Mutations in a minibinder designed against a PaaI family thioesterase

The target was a PaaI family thioesterase from Bacillales.

Target sequence: MNHLEVLKKIAAGELPGAPVAEVLGFNVTEVEVGRVVVEIDATERLHNPMGTLHGGILCDIADAAMGLAFVTTLAEEELFTTMEIKLNFLKPIFKSRLRAEGKLIKKGSSVGLLECHVYDEKQSLVAHSTSTCMILKGNSAGKRLKIE

Starting binder sequence: SDDEAAMAAQMGWAMQRAAQIVDLLRALSGGDDDDDDDAPQYTATVTYDREKKEPTLRIERVN

Co-folded model of the target and the binder:
């Protein structure tokens, strides 16, 4: 079963998600070739001491959405790693549902360019990100699709 | 390869460190405005330096 088929089954609830997704409570809600949406309900446990959402969670869901979007275009034996990520932290957020949309912008032979938009429940843009991911060719043991 | 696994791990904790710094900067600026135009905006860039075999981190306030 290729990466795209596995991710579609996870989004449909037909397969369990990654362990880190279960711990953080985020869900893959939409899956297409080169596009993945990840959603999470931001609660008190995600807030920093000042009552705003920790930037680490924004980074985690943006990186996940972009990485999963890239994975939908990879062969079954291919993995990836992130070579560069830029995050724009545009707006602090309190308790809110968050929606992170990751899209493949361009895929080359060795790398891909990804983009992510993160919206709050009022559809306001709270973060934007781009990343460059490198294709890793090797056996499927040690696949890095799992998010801690 | 082992180098690729090390790169992935280093990038992971560099991204977390960048996010922690942004959280601190927002806390120090008051973190109280929920309007887009007035809220502090930060850019964090984490890039793997293939020559030094380590990540580099750049954080800027952009407003």
């Amino acid at each position: 079963m290729n990466h795209l088929e596995v991710l579609k089954k996870i989004a449909a609830g037909e397969l369990p998600g990654a362990p880190v997704a279960e711990v953080l409570g985020f869900n893959v809600t939409e899956v297409e070739v080169g596009r993945v949406v990840v959603e999470i309900d931001a609660t008190e446990r995600l807030h920093n001491p000042m009552g705003t959402l920790h930037g680490g969670i924004l980074c985690d869901i943006a990186d996940a959405a972009m990485g999963l979007a890239f994975v939908t275009t990879l062969a079954e034996e291919e993995l990836f790693t992130t070579m560069e990520i830029k995050l724009n932290f545009l707006k602090p957020i309190f308790k809110s549902r968050l929606r992170a949309e990751g899209k493949l912008i361009k895929k080359g032979s060795s790398v891909g360019l990804l983009e992510c938009h993160v919206y709050d429940e009022k559809q306001s843009l709270v973060a934007h990100s781009t990343s460059t991911c490198m294709i890793l060719k090797g056996n499927s043991a040690g696949k890095r699709l799992k998010i801690e | 390869s082992d180098d690729e696994a090390a790169m992935a791990a280093q990038m992971g904790w560099a991204m977390q460190r960048a996010a922690q710094i942004v959280d601190l900067l927002r806390a120090l600026s008051g973190g109280d405005d929920d309007d887009d135009d007035d809220a502090p905006q930060y850019t964090a860039t984490v890039t793997y330096d293939r020559e030094k075999k380590e990540p580099t981190l750049r954080i800027e306030r952009v407003n």

Every structure and binding outcome here was computed, and nothing was measured.

If the binder carried p.Ala27Thr and p.Asp36Ser, its predicted binding would be about the same. Thr27, in the binder's helix, reached target Met50, while Ser36, in a loop, gave up a salt bridge to target Lys91 and a hydrogen bond to target Ser124. Such bonds may be worth little where water competes for them. The starting binder remained the working design.

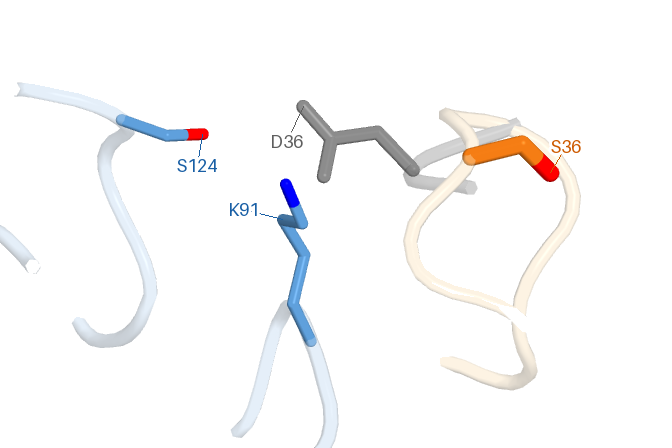
The p.Asp36Ser mutation beside target Lys91 and Ser124, with the old side chain gray, the new one orange and target residues blue. Throughout, dashed lines are the polar contacts of just the one model drawn; the discussion ignores those that don't recur across predictions.

The next mutant, p.Asp23Asn with p.Val46Ile, gave no appreciable change in predicted binding. Helical Asp23 had hydrogen-bonded to the backbone of target Gly55, which the neutral asparagine only grazed. In the binder's strand, Ile46 kept valine's backbone bond and packing with target Ile85. Small effects may have cancelled, and neither mutation was kept.

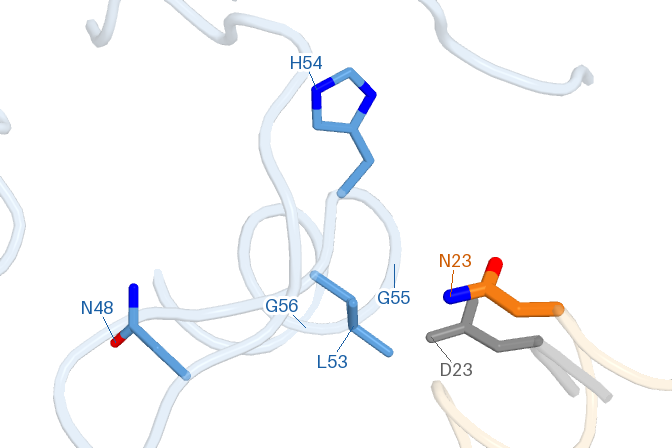
The p.Asp23Asn mutation with target Asn48, Leu53, His54, Gly55 and Gly56.

Against the working design, p.Arg26Met with p.Ala39Phe was a predicted tie. Helical Arg26 had bonded to the backbone of target Phe89 and rested on Pro92; methionine simply lay against Phe89. Loop residue Phe39 covered target Lys91 and Pro92, so nonpolar contact perhaps made up for the lost bond. The pair was dropped.

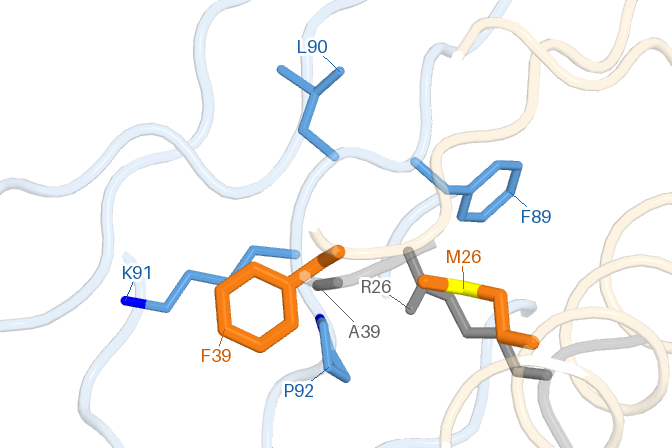
The p.Arg26Met and p.Ala39Phe mutations with target Phe89, Leu90, Lys91 and Pro92.

With p.Ala8Leu and p.Asp33Glu, modelled binding would probably be unaffected. Helical Leu8 brushed target Thr81 no more than alanine had, and loop residue Glu33 traded a faint touch on target Pro92 for packing on Phe94. Both positions seemed peripheral, and the working design stood.

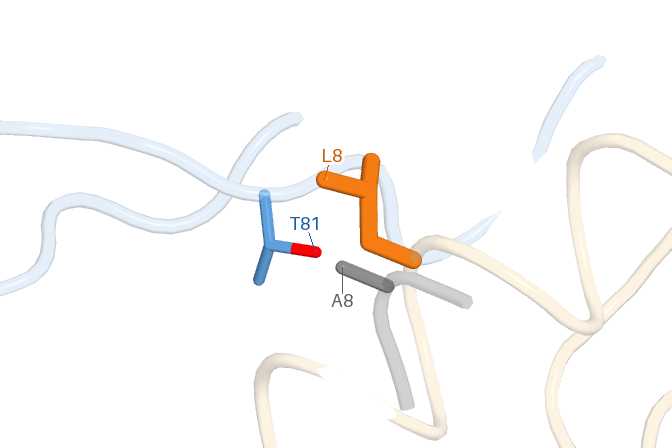
The p.Ala8Leu mutation beside target Thr81.

Combining p.Met7Gln and p.Val46Ile gave a better predicted binder. Helical Met7 had packed on target Met83, whereas glutamine hydrogen-bonded to Thr81 and the backbone of Thr82. Ile46 held its contacts with target Ile85, and binder Arg50 settled on Met83. Ile46 had earlier been part of a tie, which hinted that glutamine's bonds mattered, but neither mutation was tested alone. This became the working design.

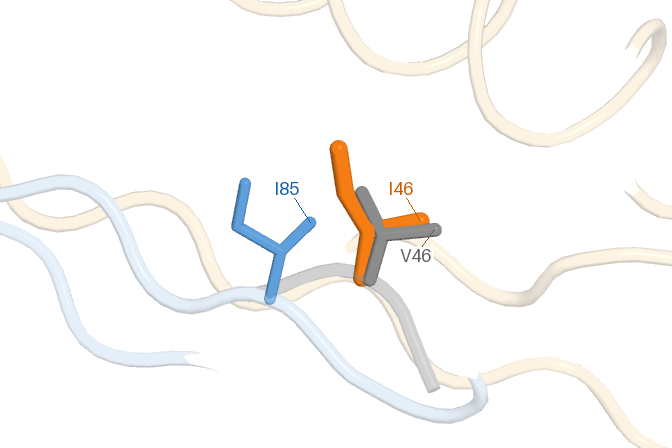
The p.Val46Ile mutation beside target Ile85.

Against that design, p.Met15Tyr with p.Arg26Lys lost heavily in predicted binding and was discarded. Helical Tyr15 kept methionine's contacts with target Cys59, Asp63 and Ile85 and added a hydrogen bond to Asp63. Lys26 lost arginine's bond to target Phe89 and its packing on Lys91 and Pro92. Either that lost grip or a rigid ring replacing flexible methionine could have been responsible.

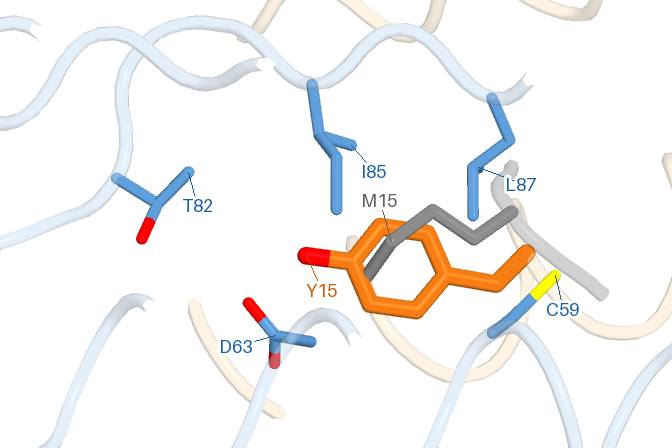
The p.Met15Tyr mutation with target Cys59, Asp63, Thr82, Ile85 and Leu87.

If p.Arg26Trp and p.Tyr48Trp were introduced, predicted binding would improve. Trp26 gave up arginine's hydrogen bond but spread across target Phe89, Lys91 and Pro92. Trp48, in the strand, kept the backbone bond to target Met83 and also packed against it. Broad indole rings suit such surfaces, including the aliphatic stem of a lysine, though their shares of the gain could not be separated. Both entered the working design.

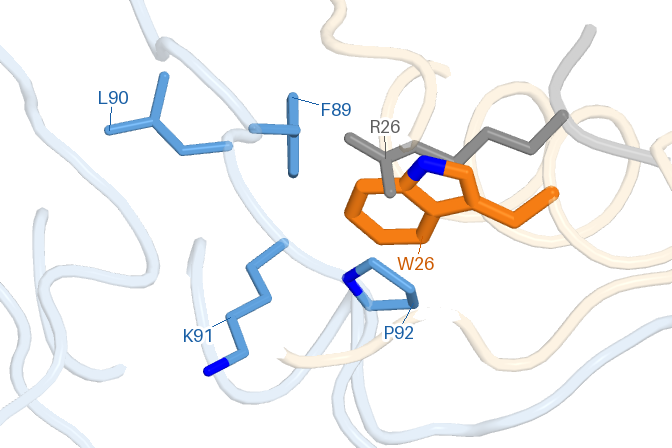
The p.Arg26Trp mutation with target Phe89, Leu90, Lys91 and Pro92.

The mutant with p.Gly12Asn and p.Trp26Leu was a worse predicted binder and was set aside. Helical Asn12 scarcely reached target Asp60, where glycine had made no steady contact. Leu26 lost all of tryptophan's packing on target Phe89, Lys91 and Pro92, suggesting that nonpolar character was of little use without sufficient reach.

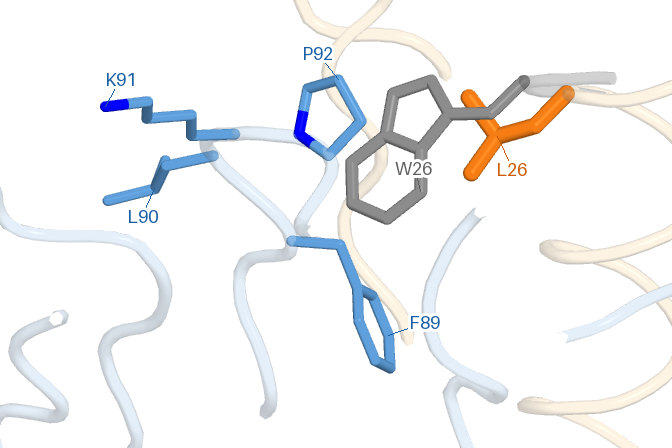
The p.Trp26Leu mutation with target Phe89, Leu90, Lys91 and Pro92.

Compared with the working design, p.Ala19Met with p.Trp26Tyr was predicted to bind far worse. Helical Ala19 had sat on target Gly55; methionine extended to Gly56, Cys59 and Asp60, and binder Gln16 lost its bond to Asp60. Tyr26 retained target Lys91 and Pro92 but not Phe89. The added contacts at position 19 may have reflected crowding. Neither mutation was retained.

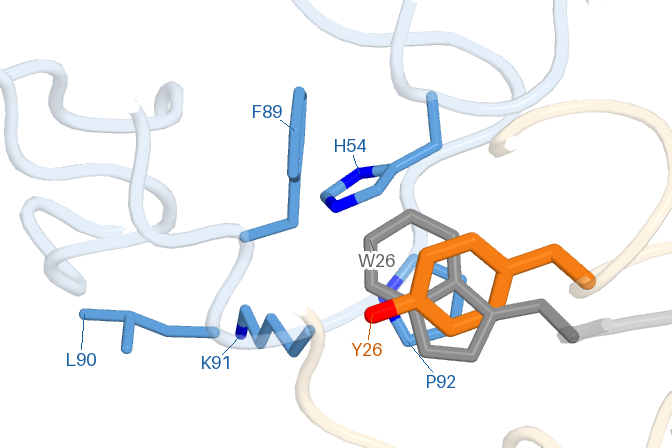
The p.Trp26Tyr mutation with target His54, Phe89, Leu90, Lys91 and Pro92.

If p.Trp26Asn and p.Ile46Val were made, predicted binding would be severely compromised. The complex could not be modelled reliably, so new contacts were unknown. Valine had been tolerated in the starting binder, which cast suspicion on replacing the large ring over target Phe89, Lys91 and Pro92 with a short amide. The working design was unchanged.

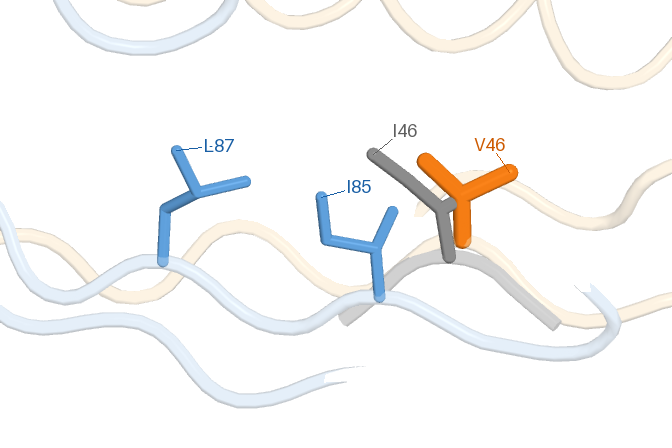
The p.Ile46Val mutation with target Ile85 and Leu87.

Pairing p.Gly12Glu with p.Gln41Met produced a better predicted binder, which became the working design. Loop residue Met41 packed on target Leu90 as glutamine had, offering a more hydrophobic partner. Glu12, however, placed a negative charge near target Asp60 and Asp63, so the contacts did not readily explain the gain. Replacing glycine may have steadied the helix.

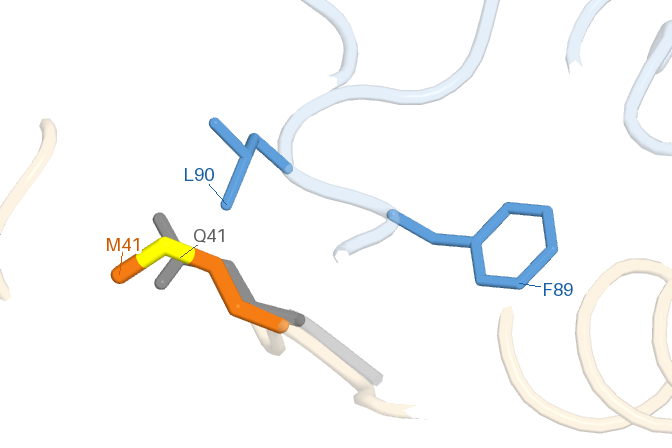
The p.Gln41Met mutation with target Phe89 and Leu90.

Against the new working design, p.Met15Arg with p.Asp32Lys lost on predicted binding and was dropped. Arg15 formed a salt bridge with target Asp63 and still touched Ile85, but gave up methionine's packing on Cys59 and Leu87. Loop position 32 made no steady contact before or after. The ion pair apparently failed to repay the lost packing.

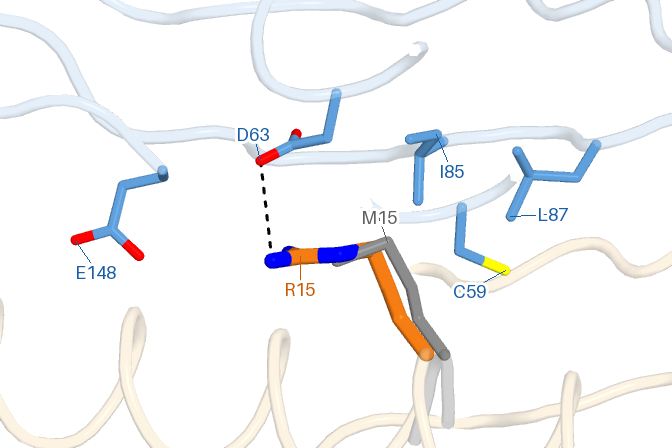
The p.Met15Arg mutation with target Cys59, Asp63, Ile85, Leu87 and Glu148.

With p.Asp3Pro and p.Asp33Gly, predicted binding would stay roughly level. Neither position, one at the start of the helix and one in the loop, held the target steadily before or after, which probably explained the tolerance. The mutations were not carried forward.

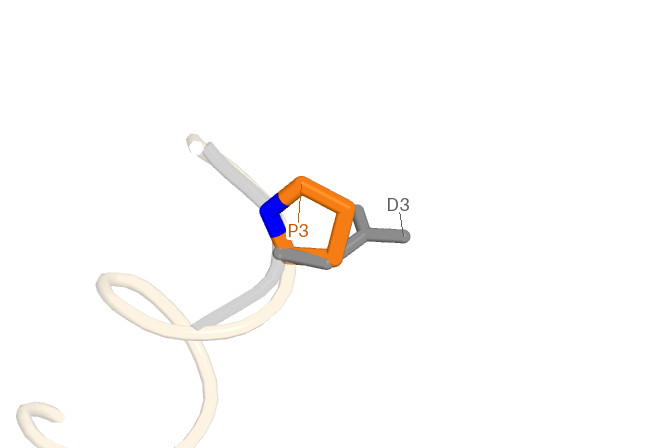
The p.Asp3Pro mutation, with no target residue close enough to draw.

The combination of p.Met15Arg and p.Tyr42Trp was a worse predicted binder and was not kept. Trp42, in the strand, preserved tyrosine's backbone bond to target Phe89 and added nothing. Arg15 again exchanged packing on target Cys59 and Leu87 for a salt bridge to Asp63. A second loss with a different partner strengthened the case against arginine here.

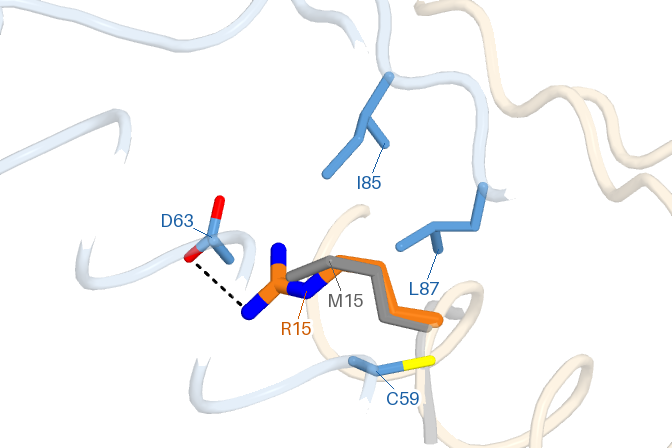
The p.Met15Arg mutation with target Cys59, Asp63, Ile85 and Leu87.

Set against the working design, p.Glu4Thr with p.Ala44Phe fell far behind in predicted binding. Helical Thr4 lost most of glutamate's contact with target Leu136. Phe44, in the strand, kept its backbone bond to target Leu87 and pressed on Cys59, Leu87 and Phe89, while binder Met15 lost Cys59. The ring may have intruded on space the helix needed. The mutant was discarded.

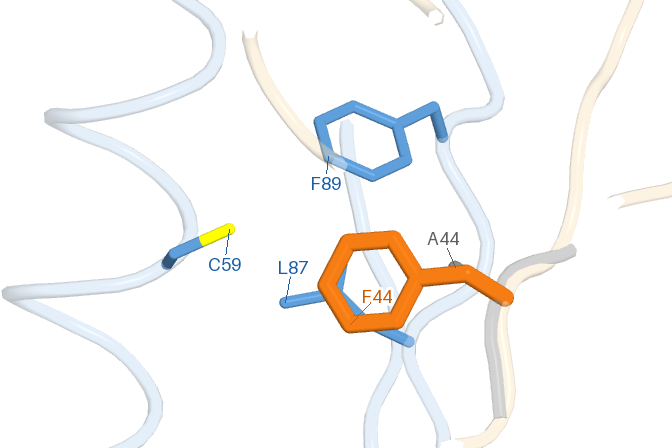
The p.Ala44Phe mutation with target Cys59, Leu87 and Phe89.

If p.Glu12Leu and p.Ala19Gly were made, predicted binding would weaken. Leu12 removed the like charge near target Asp60 and Asp63 but made hardly any contact itself. Gly19 lacked the methyl group that had rested on target Gly55, and glycine also tends to loosen helices. Those costs may have outweighed any relief of repulsion, and the working design stayed.

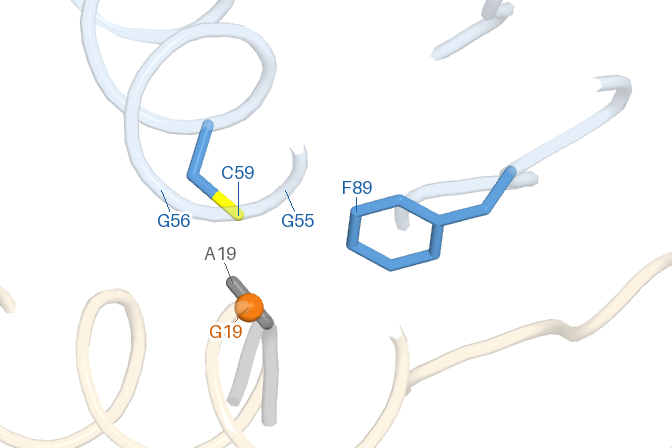
The p.Ala19Gly mutation with target Gly55, Gly56, Cys59 and Phe89.

Together, p.Tyr42Leu and p.Ala44His made a far worse predicted binder, which was set aside. Both strand residues kept their backbone bonds, to target Phe89 and Leu87 respectively, and histidine newly packed on both. A second ring at position 44 thus accompanied a large loss, consistent with limited room, although removing Tyr42 could also have contributed.

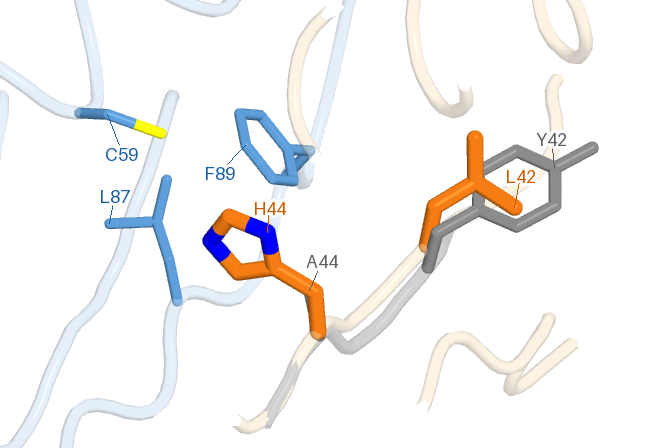
The p.Ala44His and p.Tyr42Leu mutations with target Cys59, Leu87 and Phe89.

Against the working design, p.Asp23Tyr with p.Thr43Gln likely tied in modelled binding. Tyr23 exchanged aspartate's bond to the backbone of target Gly55 for one to Ile93, and packed on Gly55, Pro92 and Phe94. Gln43, in the strand, kept threonine's bond to target Asn88 and reached Lys86. The extra contacts brought no clear benefit, and neither mutation was adopted.

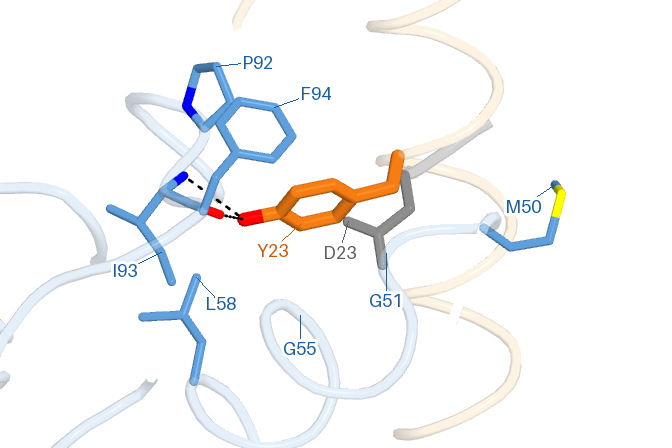
The p.Asp23Tyr mutation with target Met50, Gly51, Gly55, Leu58, Pro92, Ile93 and Phe94.

The best design overall carried p.Met7Gln, p.Gly12Glu, p.Arg26Trp, p.Gln41Met, p.Val46Ile and p.Tyr48Trp. It was predicted to bind far better than the starting binder, through a confidently modelled interface.

Final binder sequence: SDDEAAQAAQMEWAMQRAAQIVDLLWALSGGDDDDDDDAPMYTATITWDREKKEPTLRIERVN

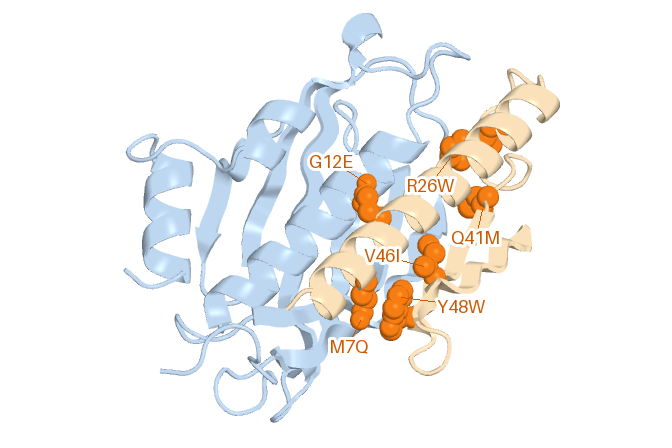
The whole final complex, with the target pale blue, the binder pale orange and side chains that differ from the start as orange spheres.

The predictions favored a strand and a helix acting together. Binder residues 42, 44, 46 and 48 paired through their backbones with target Phe89, Leu87, Ile85 and Met83, while Thr43 and Thr47 hydrogen-bonded to target Asn88 and Glu84. The preferred side chains on and beside this strand were nonpolar: Met41 on target Leu90, Ile46 on Ile85 and Trp48 on Met83.

Along the helix, the models favored a hydrogen-bonding glutamine at 7 for target Thr81 and Thr82, flexible methionine at 15 for Cys59, Ile85 and Leu87, and broad tryptophan at 26 for Phe89, Lys91 and Pro92. Binder Gln16 bonded to target Asp60, and Glu12 was accepted despite the acids nearby. Positions 19 and 44 appeared to need the small size of alanine.

The predictions disfavored rings at 44, methionine or glycine at 19, smaller replacements for Trp26, and arginine or tyrosine at 15, even though both bonded to target Asp63. Because mutations came in pairs, these preferences remained inferences, but added contacts repeatedly failed to improve predicted binding where the side chain seemed a poor fit for its space.